A binder for this site has to solve two problems at once. Much of the surface is helical, with nonpolar side chains that need to be covered away from water. Among and around them sit acidic, basic and histidine side chains, which lose their contact with water when a partner lands on them and need something polar or oppositely charged in return. The target is a bacterial ParB/Sulfiredoxin domain-containing protein, and the binder is a small protein of three helices. Everything here, structures and binding effects alike, comes from computation; nothing has been measured in the laboratory.

Target sequence: MAKAKVKKIKWLADVEGHDYPAAESYLTLLYPQEKVAEMIARFKNAAIVQFKAKDIFRASRLSLLGVSNSHVEKDREKIKKGKSLSPLLLARDEQTGRVVIADGYHRMCAIYEFNEDAFIHCKII
Starting binder sequence: SREFEMTEEVQALYARLTADNQAKARRAKRNFYRYFQEYIAEMRRASGGGVSEEEVQEEREEFEDAMNSAFEHAFKQLLERRRRANS

Here is the predicted structure of the unmutated complex.
């Protein structure tokens, strides 16, 4: 049978406005408020870079979610429809040596399903 | 309404959080709605007031979905940290 085709992922040129408060909501549960405010300011000033989905996933040490998760399914449908995705927001946690996915975890899971070698557009601080 | 709603799935996770984390989540939800209001206000200024109610509703749905996605991820991580700390 035909091999699965690599799906081209389209990316917005910058992070969508609602993704900063989404990242803030996540980070507030993990870090003191003053640190979160600093992190959001750094995100807003950061340039877009790219890393492979598998490298981000490995650095995060998180489990993958599949299409049974409603948020992953919504992101999978966006990819299938050729909609552009908002870049991820990533933070290096020096104490753990891990990458925290402050925003875009479900997008990463959805992209990984299509192509683990896909380059993820992101900001990393 | 002047706030966003958690989905049934996210609400179930929220219910399992500590009281302190529930309070933080409620504050985050209120702040998220405030960000949405500011975003809509700026969109109206940029367009000279030409934003339809349909466009506002579409953005409201996008913001609410983004909040629920973020909460689902964050709440699962908080619950996993508790589980590991107790094992």
């Amino acid at each position: 049978m035909a091999k699965a085709k690599v799906k081209k992922i389209k990316w917005l040129a910058d992070v969508e406005g609602h993704d900063y408060p989404a990242a803030e909501s996540y980070l507030t549960l993990l870090y003191p408020q003053e640190k979160v405010a600093e992190m959001i300011a750094r995100f807003k000033n950061a340039a877009i870079v790219q890393f492979k989905a598998k490298d981000i996933f490995r650095a995060s040490r998180l489990s993958l979610l599949g299409v049974s998760n409603s948020h992953v399914e919504k992101d999978r449908e966006k990819i299938k429809k050729g909609k552009s995705l908002s870049p991820l927001l990533l933070a290096r946690d020096e104490q753990t040596g891990r990458v925290v996915i402050a925003d875009g975890y479900h997008r990463m899971c959805a992209i990984y399903e299509f192509n683990e070698d896909a380059f993820i557009h992101c900001k990393i601080i | 309404s002047r706030e966003f709603e958690m989905t049934e799935e996210v609400q179930a996770l929220y219910a399992r959080l500590t009281a302190d984390n529930q309070a933080k989540a409620r504050r985050a939800k209120r702040n998220f709605y405030r960000y949405f209001q500011e975003y809509i206000a700026e969109m109206r200024r940029a367009s000279g007031g030409g934003v339809s109610e349909e466009e506002v509703q579409e953005e409201r749905e996008e913001f609410e979905d983004a909040m629920n996605s973020a909460f689902e991820h964050a709440f699962k991580q908080l619950l996993e940290r508790r589980r590991r700390a107790n094992s």

In the starting model, helices 2 and 3 of the binder do most of the work. Binder Phe32 and Tyr35 lie against target Pro21, with Phe32 also covering Ala22 and Tyr35 reaching Glu24. Binder Phe75 and Leu78 cover target Leu29, and His73 lies against Tyr26 and Tyr105. On the polar side, binder Asp65 pairs with target Lys74, while Ser69 and Glu72 hydrogen-bond to His106. Each mutation below is made on the working design, the best version so far, and is kept only if predicted binding improves.

What does A74G do, taking a methyl group away from the middle of helix 3? Predicted binding is improved, and Gly74 joins the working design. Ala74 packs against target Tyr26, whereas Gly74 only grazes Tyr26 and Leu29. The contacts therefore don't account for the gain; relief of slight crowding is one possible reason.

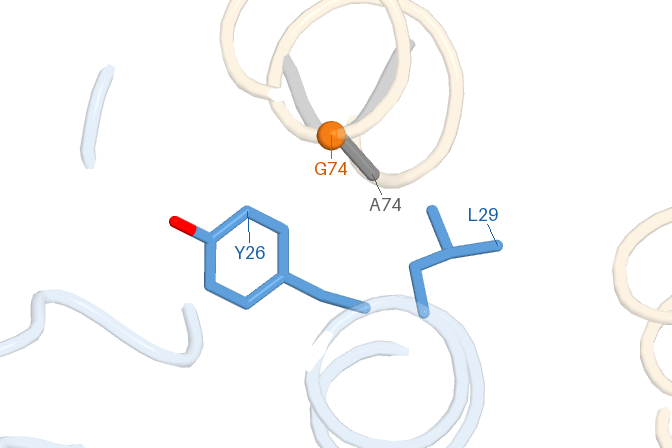
Close-up of A74G with target residues Tyr26 and Leu29; the old side chain is gray, the new one orange and the target's residues blue. Throughout, dashed lines are the polar contacts of just the one model drawn; the discussion ignores those that don't recur across predictions.

Helix 2 carries a small alanine at position 25. How does the longer, polar side chain of A25Q fare there? Predicted binding is sharply reduced, so Ala25 stays. Ala25 makes only slight contact with target Leu29. For the glutamine version the model finds no dependable placement, so there are no new contacts to compare. A larger, polar group probably suits this spot beside a leucine poorly.

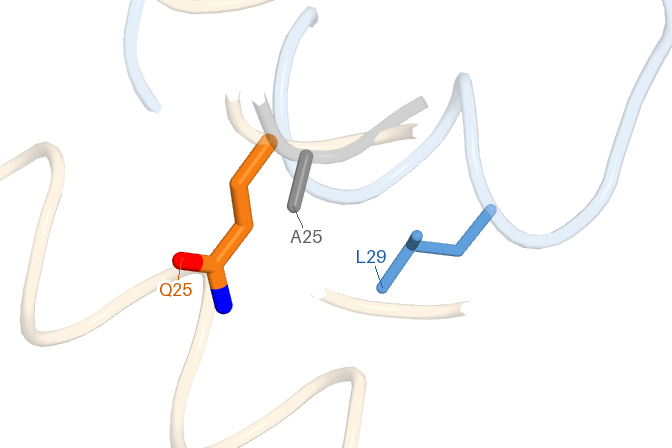
Close-up of A25Q with target residue Leu29.

F63Y adds a single hydroxyl to an aromatic ring in helix 3. Does it matter? Predicted binding is essentially unchanged, and Phe63 is retained. Both side chains pack against target His18. The ring they share is probably what counts, with the hydroxyl adding no visible contact.

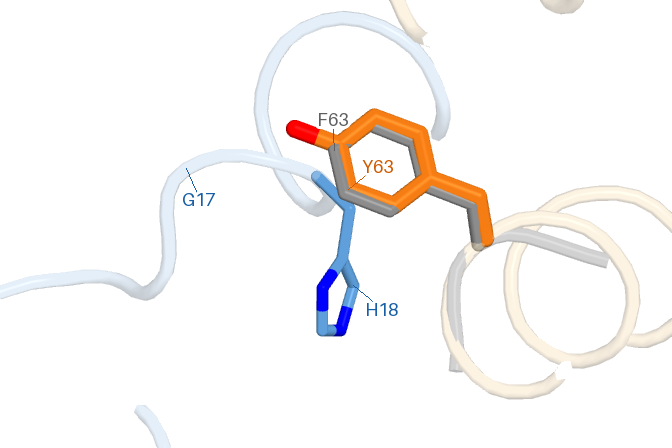
Close-up of F63Y with target residues Gly17 and His18.

What if Y35K replaces an aromatic ring in helix 2 with a flexible, positively charged chain? Predicted binding is greatly improved, and Lys35 enters the working design. Tyr35 packs on target Pro21; Lys35 keeps that packing and adds a salt bridge to Glu24. Binder Asn31 also gains a hydrogen bond to Glu24. The likely reason is charge: a basic side chain complements the acidic Glu24.

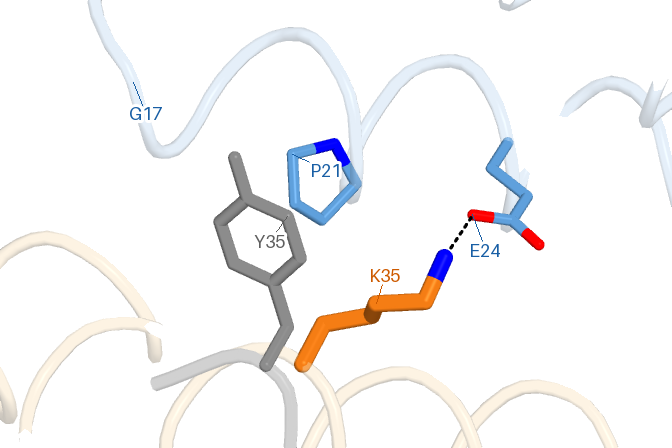
Close-up of Y35K with target residues Gly17, Pro21 and Glu24.

A66V makes a modest increase in nonpolar bulk in helix 3. Is that good for the interface? Predicted binding is sharply reduced, and Ala66 remains. Yet the contacts look richer: Ala66 packs on target His18, while Val66 touches both His18 and Ala22, and binder Glu62 now packs on His18 as well. The contact list doesn't explain the loss, though the extra bulk may fit badly in a close space.

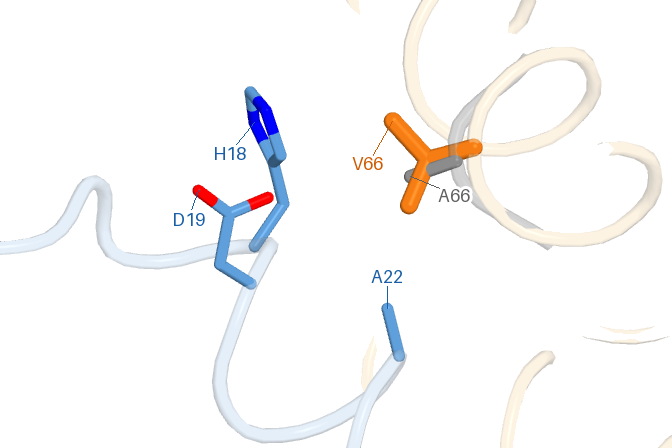
Close-up of A66V with target residues His18, Asp19 and Ala22.

Position 72 lies well inside helix 3. What follows from E72P? Predicted binding is sharply reduced, and Glu72 stays. Glu72 hydrogen-bonds to target Asn69 and His106 and packs on His71 and His106. With Pro72 the model gives no trustworthy pose, so the fate of those contacts is unknown. Proline's side chain cannot hydrogen-bond, and proline commonly disrupts helices; either could contribute.

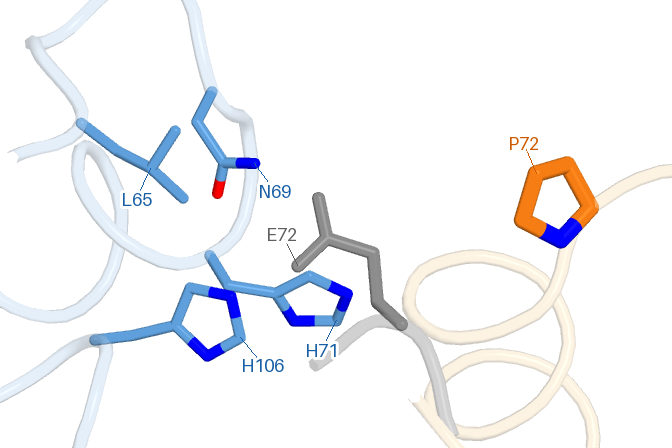
Close-up of E72P, laid onto the earlier design's pose, with target residues Leu65, Asn69, His71 and His106.

Can D65Y, which trades a negative charge in helix 3 for a large aromatic ring, hold its own? Predicted binding is essentially unchanged, and Asp65 is kept. Asp65 forms a salt bridge with target Lys74. Tyr65 gives that up but hydrogen-bonds to His71 and packs on His71 and Lys74, while binder Glu62 gains packing on His18. The new contacts seem to make up for the lost charge pairing.

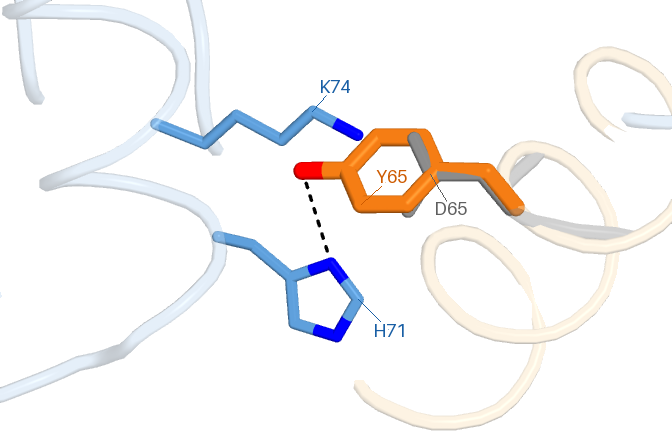
Close-up of D65Y with target residues His71 and Lys74.

How does F75M, a change from a rigid ring to a flexible nonpolar chain in helix 3, affect the design? Predicted binding is essentially unchanged, so Phe75 stays. Phe75 packs firmly on target Leu29, and Met75 only brushes it, but binder Ala28 gains packing on Thr28. Since both side chains are nonpolar, the site may accept either.

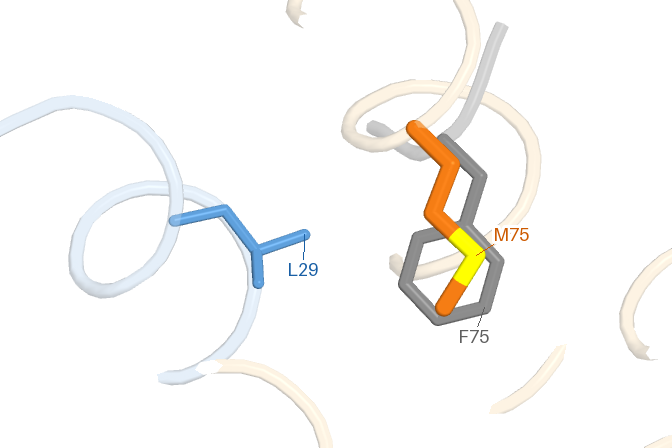
Close-up of F75M with target residue Leu29.

E72Q returns to position 72, this time removing the charge while nearly preserving size. Is the charge needed? Predicted binding is essentially unchanged, and Glu72 remains. Gln72 keeps the hydrogen bonds to target Asn69 and His106 and the packing on His106, but loses the packing on His71. Binder His73 also loses a hydrogen bond to Tyr26. Hydrogen-bonding ability appears to matter more here than negative charge.

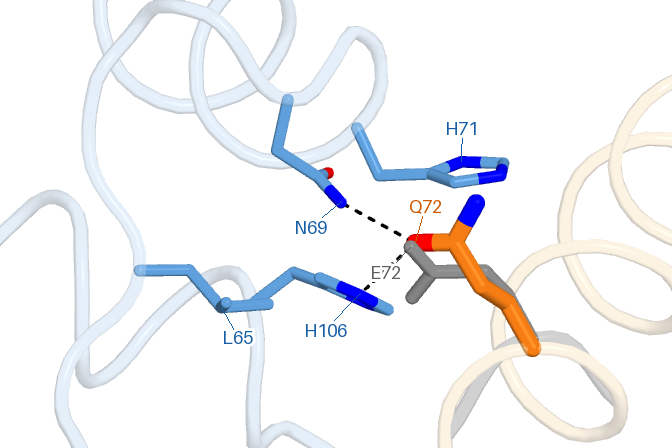
Close-up of E72Q with target residues Leu65, Asn69, His71 and His106.

Two lysines become arginines together in K35R/K76R, one in helix 2 and one in helix 3. What is the combined effect? Predicted binding is improved, and both arginines are carried forward. Arg35 keeps the packing on target Pro21 and the salt bridge to Glu24. Lys76 hardly meets Leu65 and Asn69, whereas Arg76 packs on Leu65. Elsewhere, binder Glu9 hydrogen-bonds to Ser70, Tyr39 packs on Gly17 and Glu62 packs on His18. This trial cannot say which mutation brings the benefit.

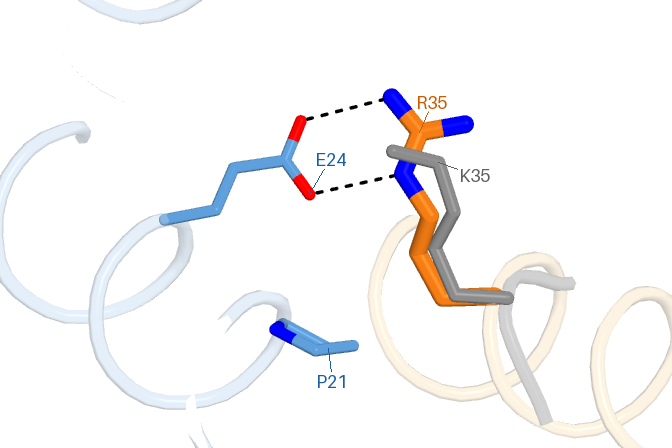
Close-up of K35R with target residues Pro21 and Glu24.

Now A70V/R76I puts two branched nonpolar side chains into helix 3. Do they strengthen it? Predicted binding is reduced, and Ala70 and Arg76 stay. Val70 still packs on target Ala22, as Ala70 does, but Ile76 has no stable contact where Arg76 packs on Leu65. Three binder contacts elsewhere also vanish: Glu9 with Ser70, Glu72 packing on His71, and Gln77 with Tyr26. The lost contacts fit the poorer result, but the two mutations can't be judged separately.

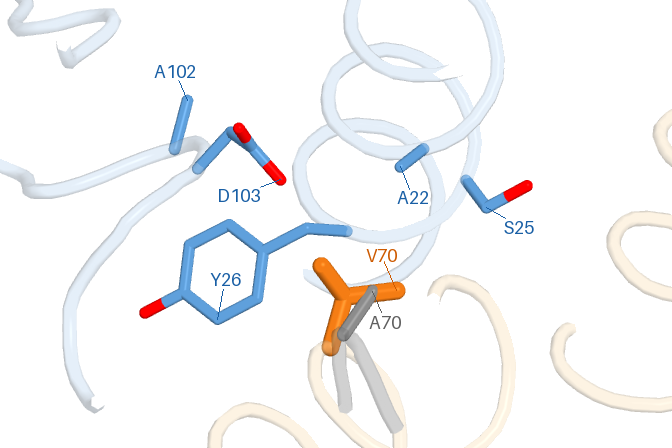
Close-up of A70V with target residues Ala22, Ser25, Tyr26, Ala102 and Asp103.

If position 35 keeps a polar side chain but loses its positive charge, as in R35N, what happens? Predicted binding is reduced, and Arg35 remains. Asn35 still packs on target Pro21, but a hydrogen bond to Glu24 takes the place of the salt bridge. A neutral partner probably answers the acidic Glu24 less well than a charged one.

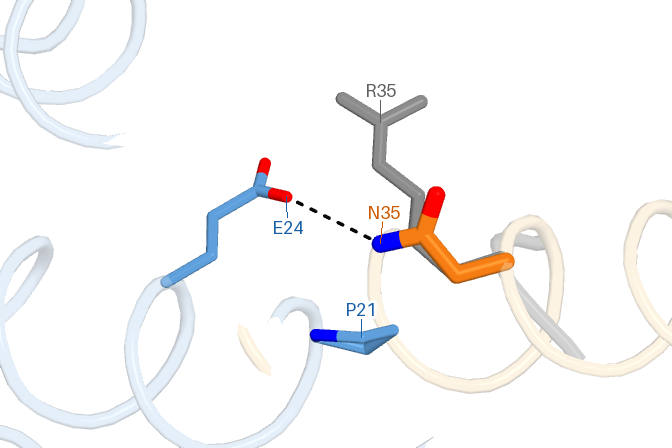
Close-up of R35N with target residues Pro21 and Glu24.

N31R/R76K adds a positive charge in helix 2 and restores lysine at position 76 in helix 3. Does the pair pay off? Predicted binding is essentially unchanged, and the working design keeps Asn31 and Arg76. Asn31 has one hydrogen bond to target Glu24. Arg31 forms a salt bridge with Glu24, packs on it, and hydrogen-bonds to its backbone and to Thr28 and Gln33. Against this, Lys76 barely meets Leu65 and Asn69, and binder Gln77 loses its packing on Tyr26. Gains and losses may offset each other, though the pairing hides each mutation's share.

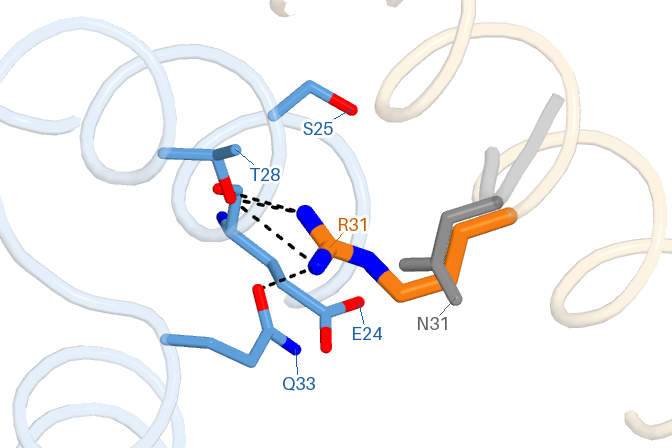
Close-up of N31R with target residues Glu24, Ser25, Thr28 and Gln33.

Can an aromatic, polar side chain stand in at position 72, as E72H proposes? Predicted binding is essentially unchanged, and Glu72 stays. His72 reproduces the hydrogen bonds to target Asn69 and His106 and the packing on His71 and His106. Away from the mutation, binder Tyr39 loses its packing on Gly17 and Asp65 its packing on Lys74. The preserved local contacts are the likely reason for the small effect.

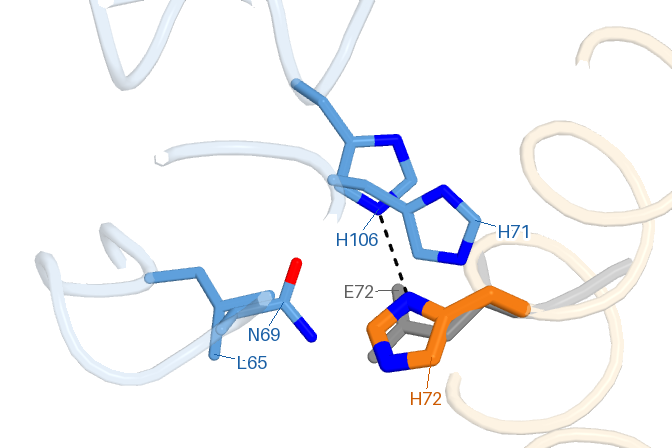
Close-up of E72H with target residues Leu65, Asn69, His71 and His106.

F75W enlarges the aromatic group facing the nonpolar part of the site. Is bigger better? Predicted binding is sharply reduced, and Phe75 is retained. Trp75 only skims target Leu29, which Phe75 packs against. Binder Ala28 also loses packing on Ser25, His73 loses packing on Leu62, and Glu62 comes close to the like-charged Glu16. Tryptophan is probably too large to settle here.

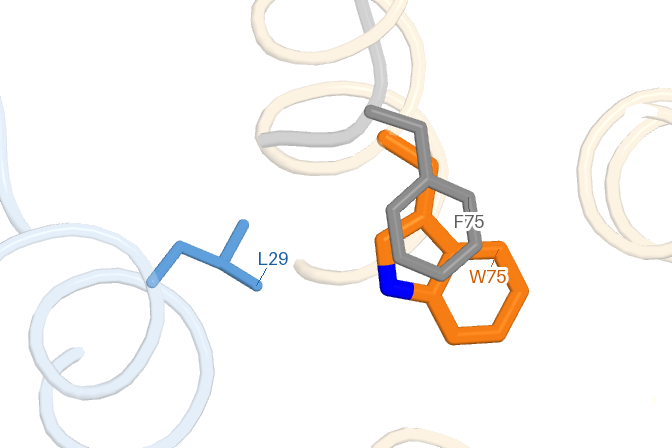
Close-up of F75W with target residue Leu29.

What does A28G/S69K do, with a side chain trimmed in helix 2 and a long basic one added in helix 3? Predicted binding is sharply reduced, and Ala28 and Ser69 stay. Ala28 packs on target Ser25 and Thr28, while Gly28 barely meets Ser25. Lys69 still packs on His71 and gains a salt bridge to Asp75, but loses the hydrogen bond Ser69 makes to His106. Packing by binder Asp65 on Lys74 and by Gln77 on Tyr26 goes too. The new salt bridge evidently doesn't compensate, but the trial can't divide the blame.

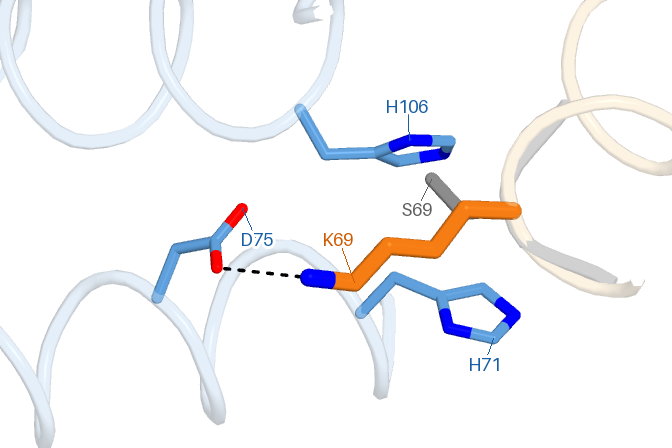
Close-up of S69K with target residues His71, Asp75 and His106.

H73V swaps a polar aromatic ring in helix 3 for a smaller, nonpolar side chain. How well does it serve? Predicted binding is reduced, and His73 stays. His73 packs on target Tyr26, Leu62 and Tyr105 and hydrogen-bonds to the backbone of Ile101. Val73 keeps only the two tyrosine contacts, and binder Asp65 loses its packing on Lys74. Valine's side chain cannot hydrogen-bond, which probably accounts for part of the loss.

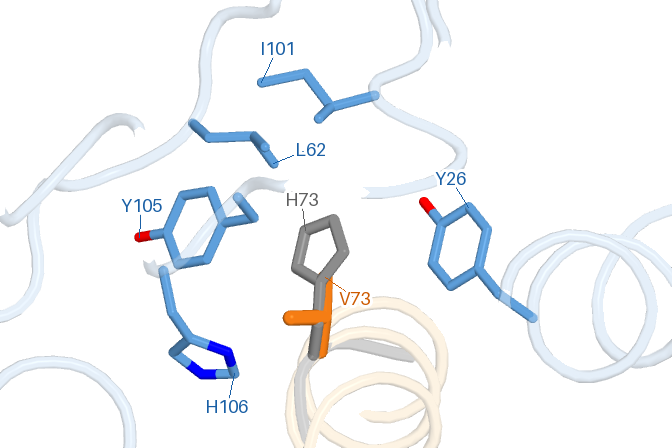
Close-up of H73V with target residues Tyr26, Leu62, Ile101, Tyr105 and His106.

With K24R, helix 2 keeps its positive charge but gains a larger head group. Does that help? Predicted binding is essentially unchanged, and Lys24 stays. Lys24 barely meets target Thr28 and Leu29, while Arg24 packs on Leu29 and hydrogen-bonds to the backbone of Thr28 and Tyr31. Why these additional contacts bring no predicted benefit isn't clear from the model.

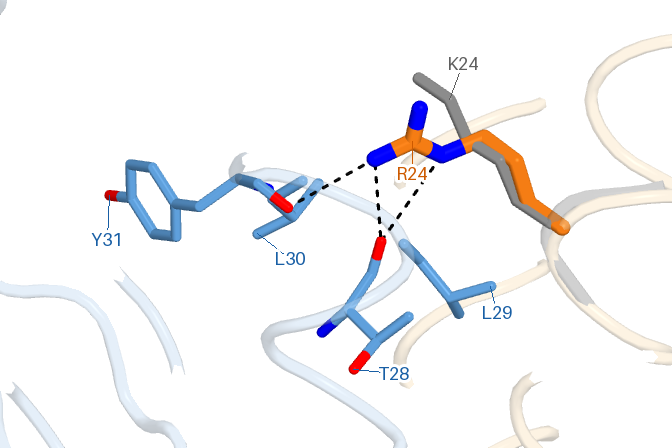
Close-up of K24R with target residues Thr28, Leu29, Leu30 and Tyr31.

The overall best is therefore the working design carrying Gly74, Arg35 and Arg76. Its predicted binding is greatly improved over the start, and its modelled interface is confident.

Final binder sequence: SREFEMTEEVQALYARLTADNQAKARRAKRNFYRRFQEYIAEMRRASGGGVSEEEVQEEREEFEDAMNSAFEHGFRQLLERRRRANS

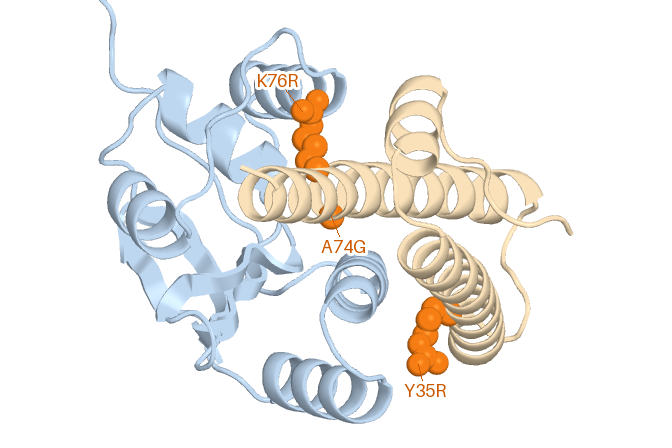
The whole final complex, target pale blue and binder pale orange, with the side chains that differ from the start as orange spheres.

What, then, does this target want from a binder? Above all, the predictions favor a positive charge at binder position 35, where lysine or arginine can pack on target Pro21 and pair with Glu24; tyrosine and asparagine do less well. At position 72 they favor a side chain that hydrogen-bonds to Asn69 and His106. Glutamate, glutamine and histidine all serve, but proline should be avoided. Histidine is preferred to valine at position 73, where it combines packing with a hydrogen bond to the backbone of Ile101.

Over Leu29, position 75 calls for a nonpolar side chain of moderate size: phenylalanine or methionine, not tryptophan. Small residues are favored at position 25, where glutamine fails, at 66, where even valine costs a great deal, and at 74, where glycine beats alanine. Alanine at 70 and 28 and serine at 69 are sensible to keep, although their replacements are tested only in pairs. Arginine at 76 is likewise a reasonable choice whose separate value is unproven.

Some positions are more forgiving. An aromatic ring at 63 works with or without a hydroxyl, position 65 accepts aspartate or tyrosine, and position 24 accepts lysine or arginine. The broader lesson is that added contacts don't guarantee better predicted binding: A66V and K24R both gain them without any benefit. It pays to match charge and size to each spot, and to be wary of bulk where the helices meet closely.